The surface covered by the binder was formed mainly by two helical stretches of the target, with neighboring loops and a short piece of strand. It offered leucine, isoleucine and tyrosine side chains for packing, bordered by aspartates and a lysine. The target was a ClpS adaptor core domain-containing protein from a Flavobacteriales bacterium, and the binder was a helical miniprotein of 91 residues. All structures and binding effects described here were computed predictions, not experimental findings.

Target sequence: MEYTPEFSSHKNKTNIKTKSLILLNDNFNDFDYVIDCLVLVCNLTPLQSEQLAYITHYKGKSIIKSGSFLDMINLKKDLTIYGLKLEIQ

Starting binder sequence: ELTFAERILAQMSPEDAEKFTKKLKKIVKLLVEAKSEVENGEFDSVEDKLKEAKKLIKELVKDLDDEDKEIVESRAESLIEMIEKLLEEKQ

Co-folded model of the target and the binder:
């Protein structure tokens, strides 16, 4: 039973119990700054970050990360230092 | 409810809040550029950008309460250490 592709098995946790970190639109920050924060703090690609900033602007919010409640709380705390507004669902 | 940044800025004059925000944006941009340069194998200006970011972080926090200063410095240092580790891996 040694065959389980490393990338597909050992990090699989049930998605039913994951939480979503949601970026909320705000009036304080320009697009480039929001994009830079997502790249730097959330380790998202520039393309992902640009897309999420766009969605947040036009739709009011977007999901930027998913994971354990503890991980989402820690990211939220980090991102609020940079002035971003977030919620966890 | 106020974010950490909103609480800090609310304690400042409008002029001081603008200077703080500009400096924070410059720090974030320097770190993103340094990270991107390391990821692309472009190492020439990375250490200079990190040095400038560290200087600006010290200027950013110098008038904050000790607790807030520690929070900002600790988080910024973690980001810089991540970039320095990437630099070591790529060189």

The binder's N-terminal loop and helix 1 lay against target T80, I81 and K85. Helix 2 ran past target D30, Y33, D36, L40 and N43, while helix 4 met target D78, I81 and L40. Each trial mutated the best binder so far, called the parent, and was compared with it.

Trial 1 was K35R+R75L+L79V. Binder K35 had hydrogen-bonded to target N43 and the V39 backbone, R75 had paired with target D78 and rested on I81, and L79 had touched target L40. Predicted binding strength was far lower than the parent's. The new arginine kept the lysine's bonds and the valine still reached L40, but L75 could only pack against target D78, I81 and Y82. Leaving that aspartate without its charged partner was a plausible cost, although no mutation was isolated.

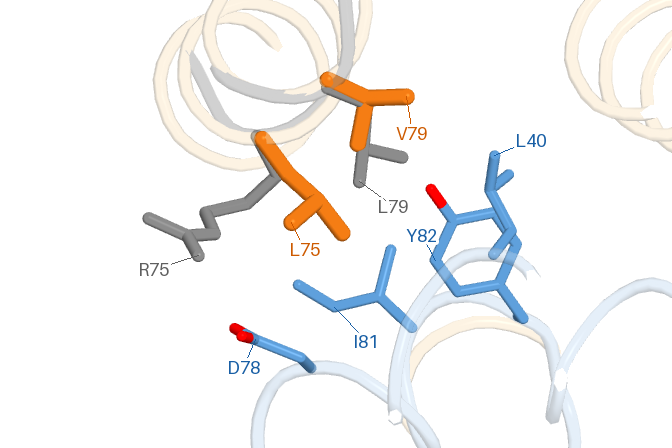
R75L and L79V with target L40, D78, I81 and Y82; in the close-ups, old side chains are gray, new ones orange and target residues blue. Only one of the repeated predictions is pictured each time, with dashes for its possible hydrogen bonds; only those that persist from model to model count as bonds in the text.

Trial 2 made E1D+F4Y+V32A. Binder E1 had grazed target K85, F4 had lain on target I81, and V32 on target D36 and L40. The predicted outcome was no real change in binding. The first two positions kept their partners, and A32 touched target D36 and V39. Binder K35 picked up target L40, perhaps compensating for the smaller side chain.

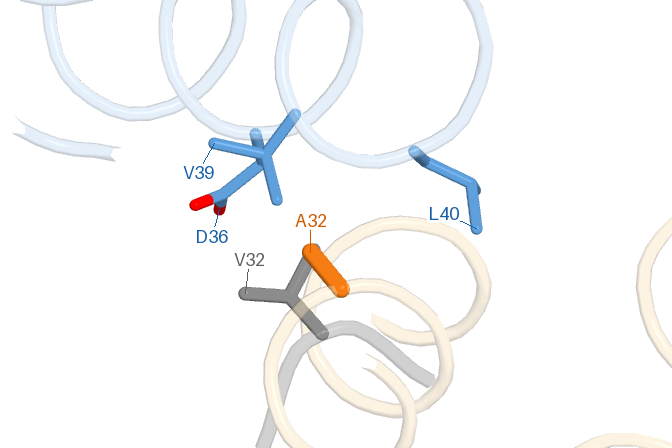
V32A with target D36, V39 and L40.

Trial 3 introduced T21H in helix 2, where the threonine had no lasting contact with the target. Modelled affinity held steady. The histidine reached target F28, but this peripheral contact apparently added little.

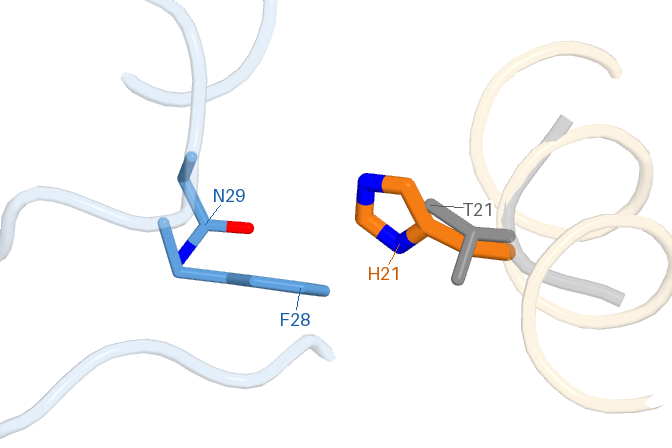
T21H with target F28 and N29.

Trial 4 combined K25R+V28I+L31N. Binder K25 had formed a salt bridge with target D30 and leaned on Y33, V28 had sat among target Y33, D36 and Y82, and L31 had touched target L40. Binding strength was predicted to be level with the parent's. The arginine preserved the bridge, the isoleucine extended to target C37 and L40, and the asparagine stayed against L40. Similar chemistry at 25 and 28 probably kept the fit intact.

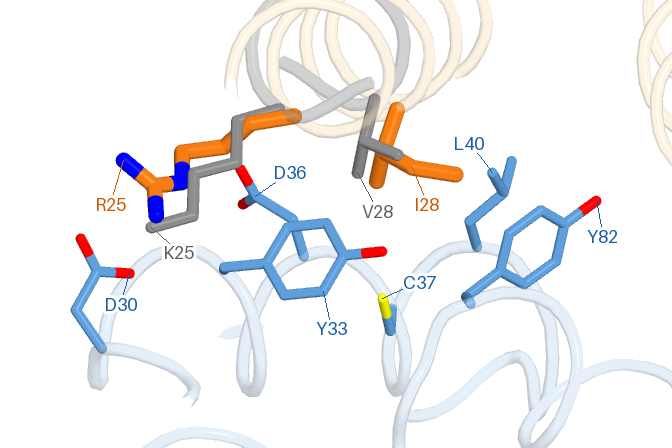
V28I and K25R with target D30, Y33, D36, C37, L40 and Y82.

Trial 5 tested F20Y, at a helix 2 residue that made no steady contact with the target. The computed outcome was a large gain in binding, and this variant became the parent. The tyrosine made no steady contact either, so the interface did not explain the result. Its hydroxyl may have influenced how the binder's own helices settled, but that remained conjecture.

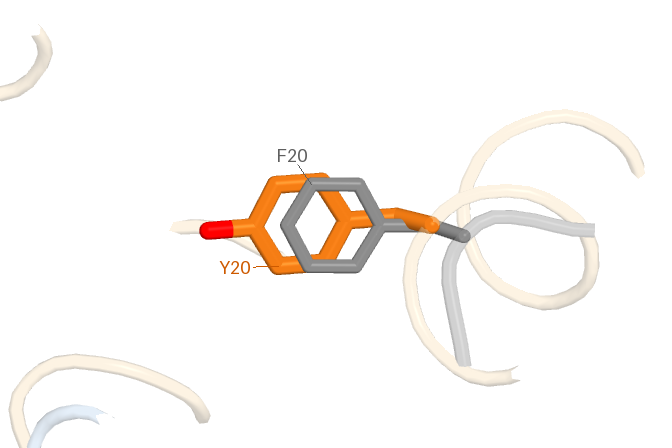
F20Y, with no target residue close enough to be drawn.

Trial 6 made L24V, shortening a side chain that had rested on target Y82. Predicted affinity stayed about the same. The valine touched target Y33 instead, and one tyrosine seemed to serve as well as the other.

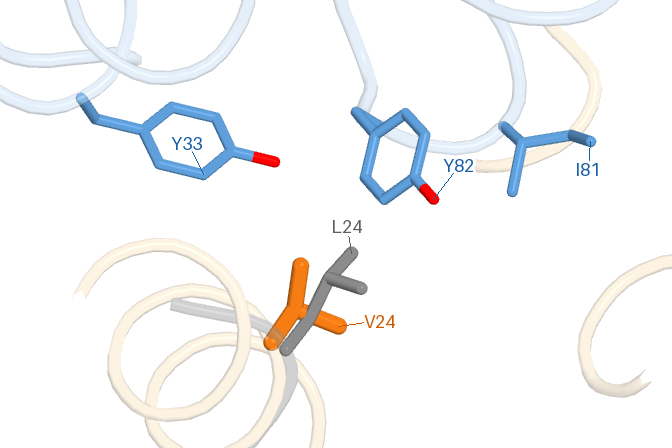
L24V with target Y33, I81 and Y82.

Trial 7 was A5L+K29R+A76I. Binder A5 had made a backbone hydrogen bond with target T80, while K29 had only brushed target D36, and A76 target Y82. Modelled binding strength was higher than the parent's, and all three mutations were carried forward with F20Y. L5 kept the backbone bond and added packing on target Y82 and G83. R29 formed a salt bridge with D36, and I76 remained marginal. Binder F4 also gained a backbone bond to T80, while I71 left target I81. A better seated helix 1 was a reasonable explanation, though the credit could not be divided.

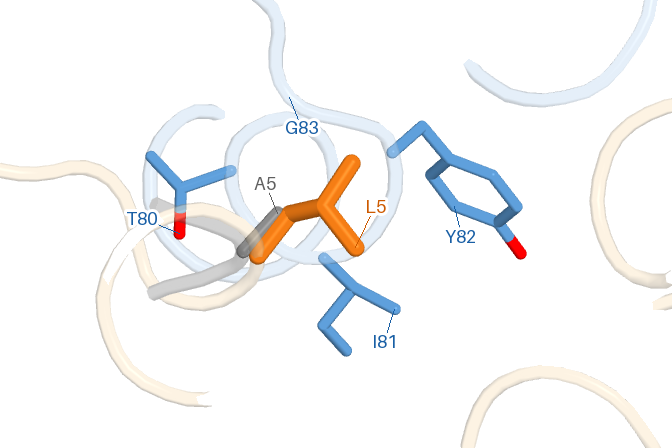
A5L with target T80, I81, Y82 and G83.

Trial 8 tried L5I, replacing the leucine that bonded to target T80 and packed on Y82 and G83. The predicted outcome was a loss of binding. The isoleucine retained only G83, and the backbone bonds from binder positions 4 and 5 both disappeared. Isoleucine is as large as leucine but branches closer to the main chain, which probably hindered the close approach those bonds required.

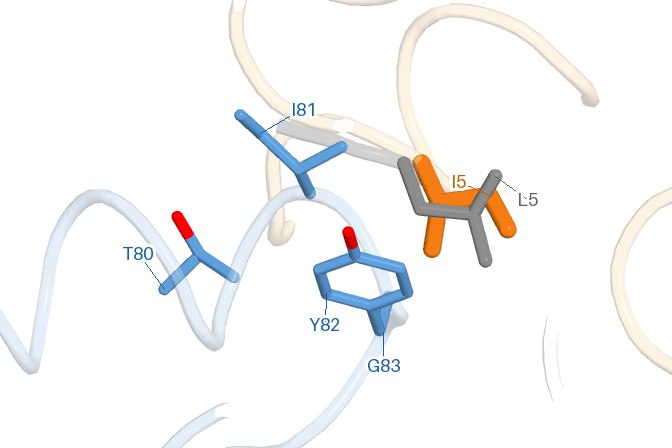
L5I with target T80, I81, Y82 and G83.

Trial 9 examined F4Y alone. The phenylalanine had packed on target T80 and I81, with its backbone bonded to T80. Computed affinity held steady. The tyrosine preserved all of this, suggesting that its hydroxyl neither interfered nor found a useful partner.

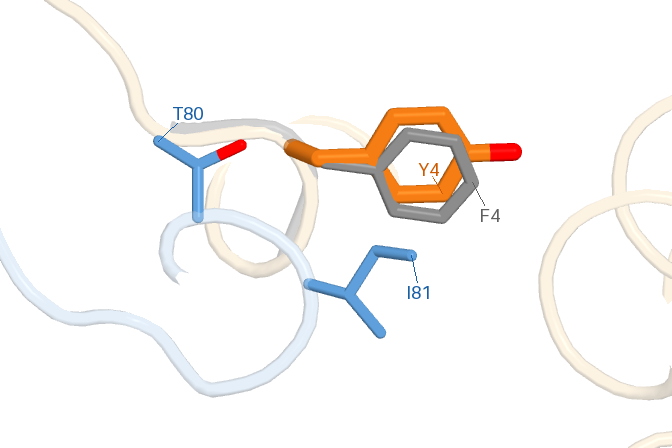
F4Y with target T80 and I81.

Trial 10 made F4M+E6D+R29Y. Binder F4 had held target T80 and I81, while E6 and R29 had formed salt bridges with target K85 and D36, respectively. Predicted binding strength was level with the parent's. Methionine reproduced the phenylalanine's contacts, but D6 and Y29 scarcely reached their partners. Both bridges therefore looked dispensable, although new packing by binder V72 and I76 may have offset their loss.

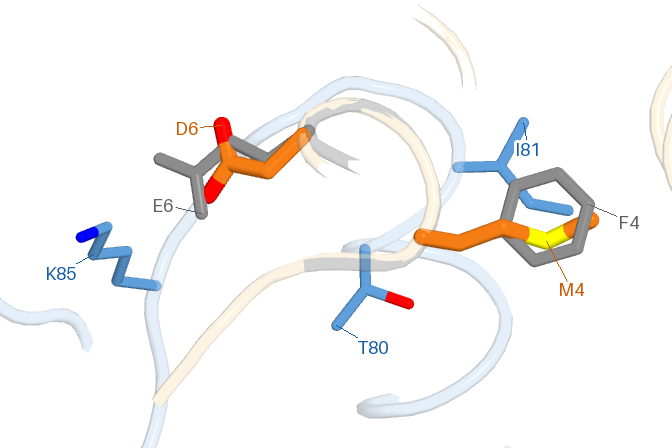
F4M and E6D with target T80, I81 and K85.

Trial 11 was E1Y+V32Y+K35V. In this parent, binder E1 paired with target K76, V32 touched target D36, and K35 bonded to target V39 and N43. The modelled outcome was a large loss of binding. Y1 had no stable partner, Y32 spread over target D36, V39 and L40, and V35 merely grazed L40. Binder F4 also lost its backbone bond. Valine cannot replace lysine's hydrogen bonds, which likely mattered, but the lost bridge or the bulk at 32 could also have contributed.

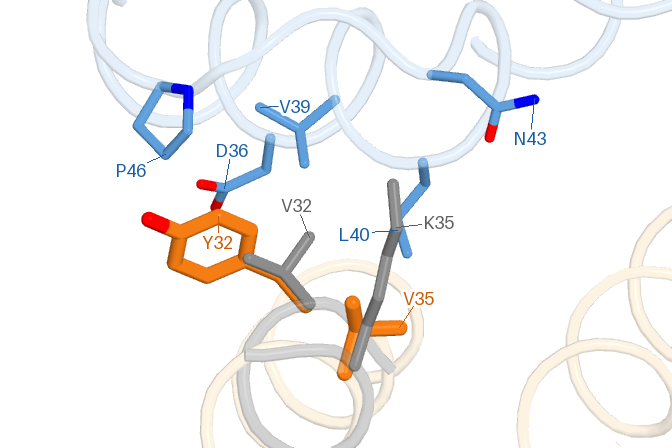
V32Y and K35V with target D36, V39, L40, N43 and P46.

Trial 12 introduced L79I, where the leucine had lain against target L40. Affinity was predicted to remain much the same. The isoleucine kept that contact, and binder V32 joined it. Unlike position 5, this site seemed to accept either isomer, perhaps because its contact involved no backbone bond.

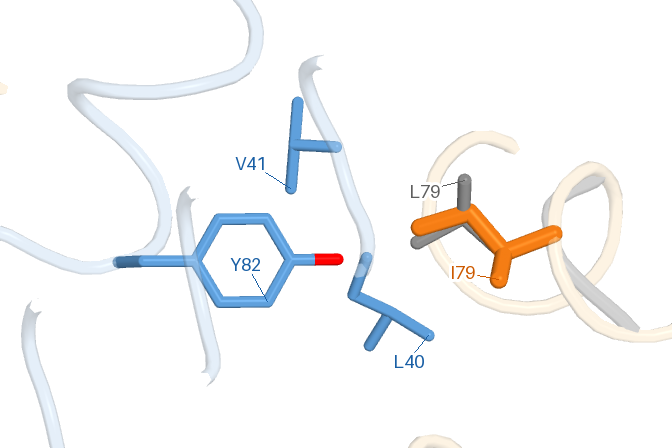
L79I with target L40, V41 and Y82.

Trial 13 combined R29Y+L31Y+L79Y. Binder R29 had paired with target D36, and both leucines had packed on target L40. Computed binding strength fell far below the parent's. Y29 gave up the bridge, both other tyrosines touched L40, and Y79 also reached target V41 and hydrogen-bonded to D78. Binder K35, however, lost its bond to the target V39 backbone. Since R29Y had been tolerated in trial 10, crowding by the rings around L40 was the likelier cause.

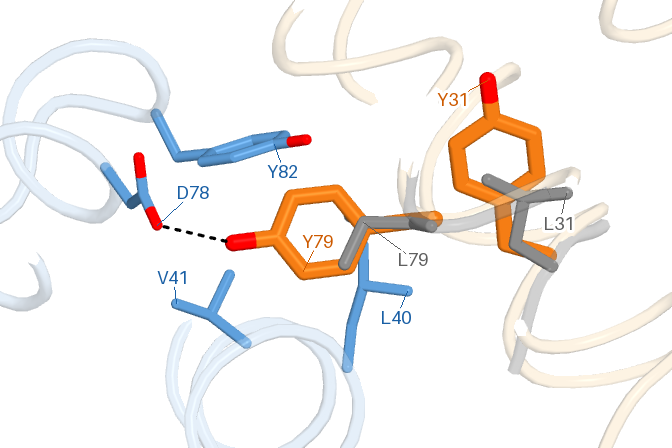
L79Y and L31Y with target L40, V41, D78 and Y82.

Trial 14 made E1V+E6Y+L79E. The binder's glutamates had paired with target K76 and K85, and L79 had touched target L40. The predicted outcome was weaker binding. Both bridges vanished, as did the backbone bond from binder F4, and E79 lay against L40. A carboxylate beside that nonpolar residue may have been costly, as may the loosened N-terminus.

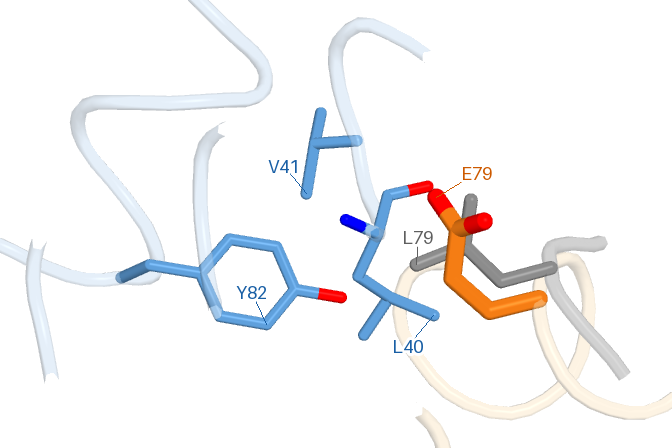
L79E with target L40, V41 and Y82.

Trial 15 was L5F+K25L+K35N. Binder L5 had engaged target T80, Y82 and G83, K25 target D30 and Y33, and K35 target V39 and N43. Modelled affinity dropped sharply. F5 and L25 still packed, but the backbone bonds to T80 and the bridge to D30 were gone, and N35 held no steady contact. Polar links had failed at separate parts of the interface, and their costs probably accumulated.

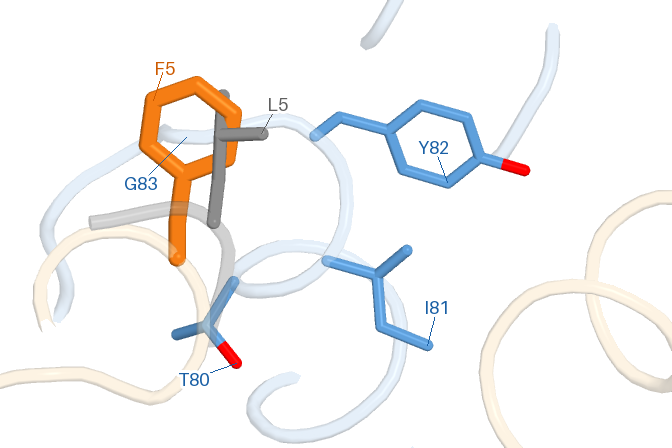
L5F with target T80, I81, Y82 and G83.

Trial 16 tested F4Q+L5F+R29M. Binder F4 and L5 had bonded to target T80 and packed along the stretch through G83, while R29 had paired with target D36. Predicted binding strength was lower than the parent's. Q4 lost its hold on the target, and M29 barely reached D36. F5 packed on target I81, Y82 and G83, again without the backbone bond. Its ring may have been too bulky for that pairing, though it was never tried alone.

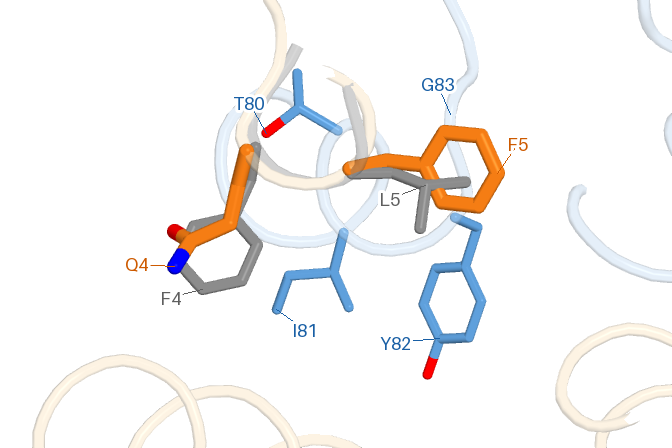
L5F and F4Q with target T80, I81, Y82 and G83.

Trial 17 introduced L31E, at a leucine that had touched target L40. The computed outcome was no appreciable change in binding. The glutamate maintained the contact, as asparagine had earlier, suggesting a rim position where a polar tip could face water.

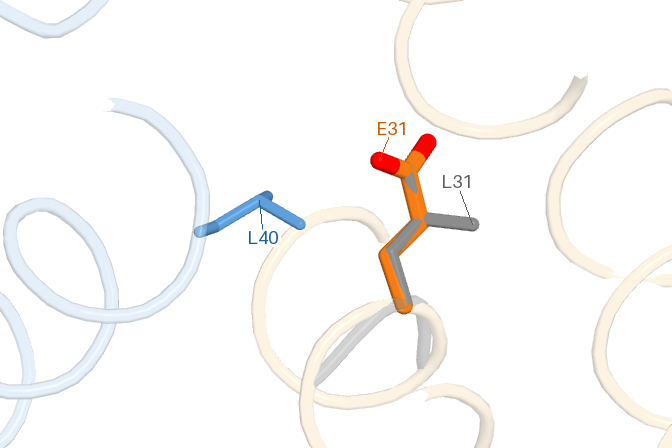
L31E with target L40.

The best design overall was the product of trial 7, carrying A5L+F20Y+K29R+A76I. It had a confidently modelled interface and was predicted to bind far better than the starting binder.

Final binder sequence: ELTFLERILAQMSPEDAEKYTKKLKKIVRLLVEAKSEVENGEFDSVEDKLKEAKKLIKELVKDLDDEDKEIVESRIESLIEMIEKLLEEKQ

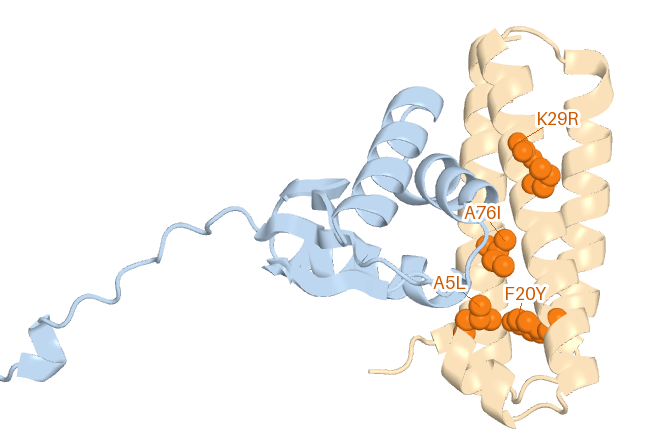
The whole final complex, with the target pale blue, the binder pale orange and side chains that differ from the start as orange spheres.

The predictions favored a binder whose backbone at positions 4 and 5 paired with target T80. Leucine suited position 5, and position 4 accepted phenylalanine, tyrosine or methionine against target I81. Aliphatic side chains at binder 24, 28 and 79 covered target Y33, Y82 and L40, while position 31 tolerated polar residues. Tyrosine at binder 20 was strongly favored, for reasons the contacts did not reveal.

Among the polar contacts, the models favored keeping binder K35 at target V39 and N43, R75 at target D78, and lysine or arginine at binder 25 facing target D30, although none was tested in isolation. The bridges from binder 6 and 29 appeared less important. Isoleucine at 5 was disfavored outright. Combined mutations also argued against phenylalanine at 5, glutamine at 4, short side chains at 35, glutamate at 79 and clustered aromatic rings around target L40. Extra packing did not rescue predicted binding in variants that had lost their hydrogen bonds to the target's backbone.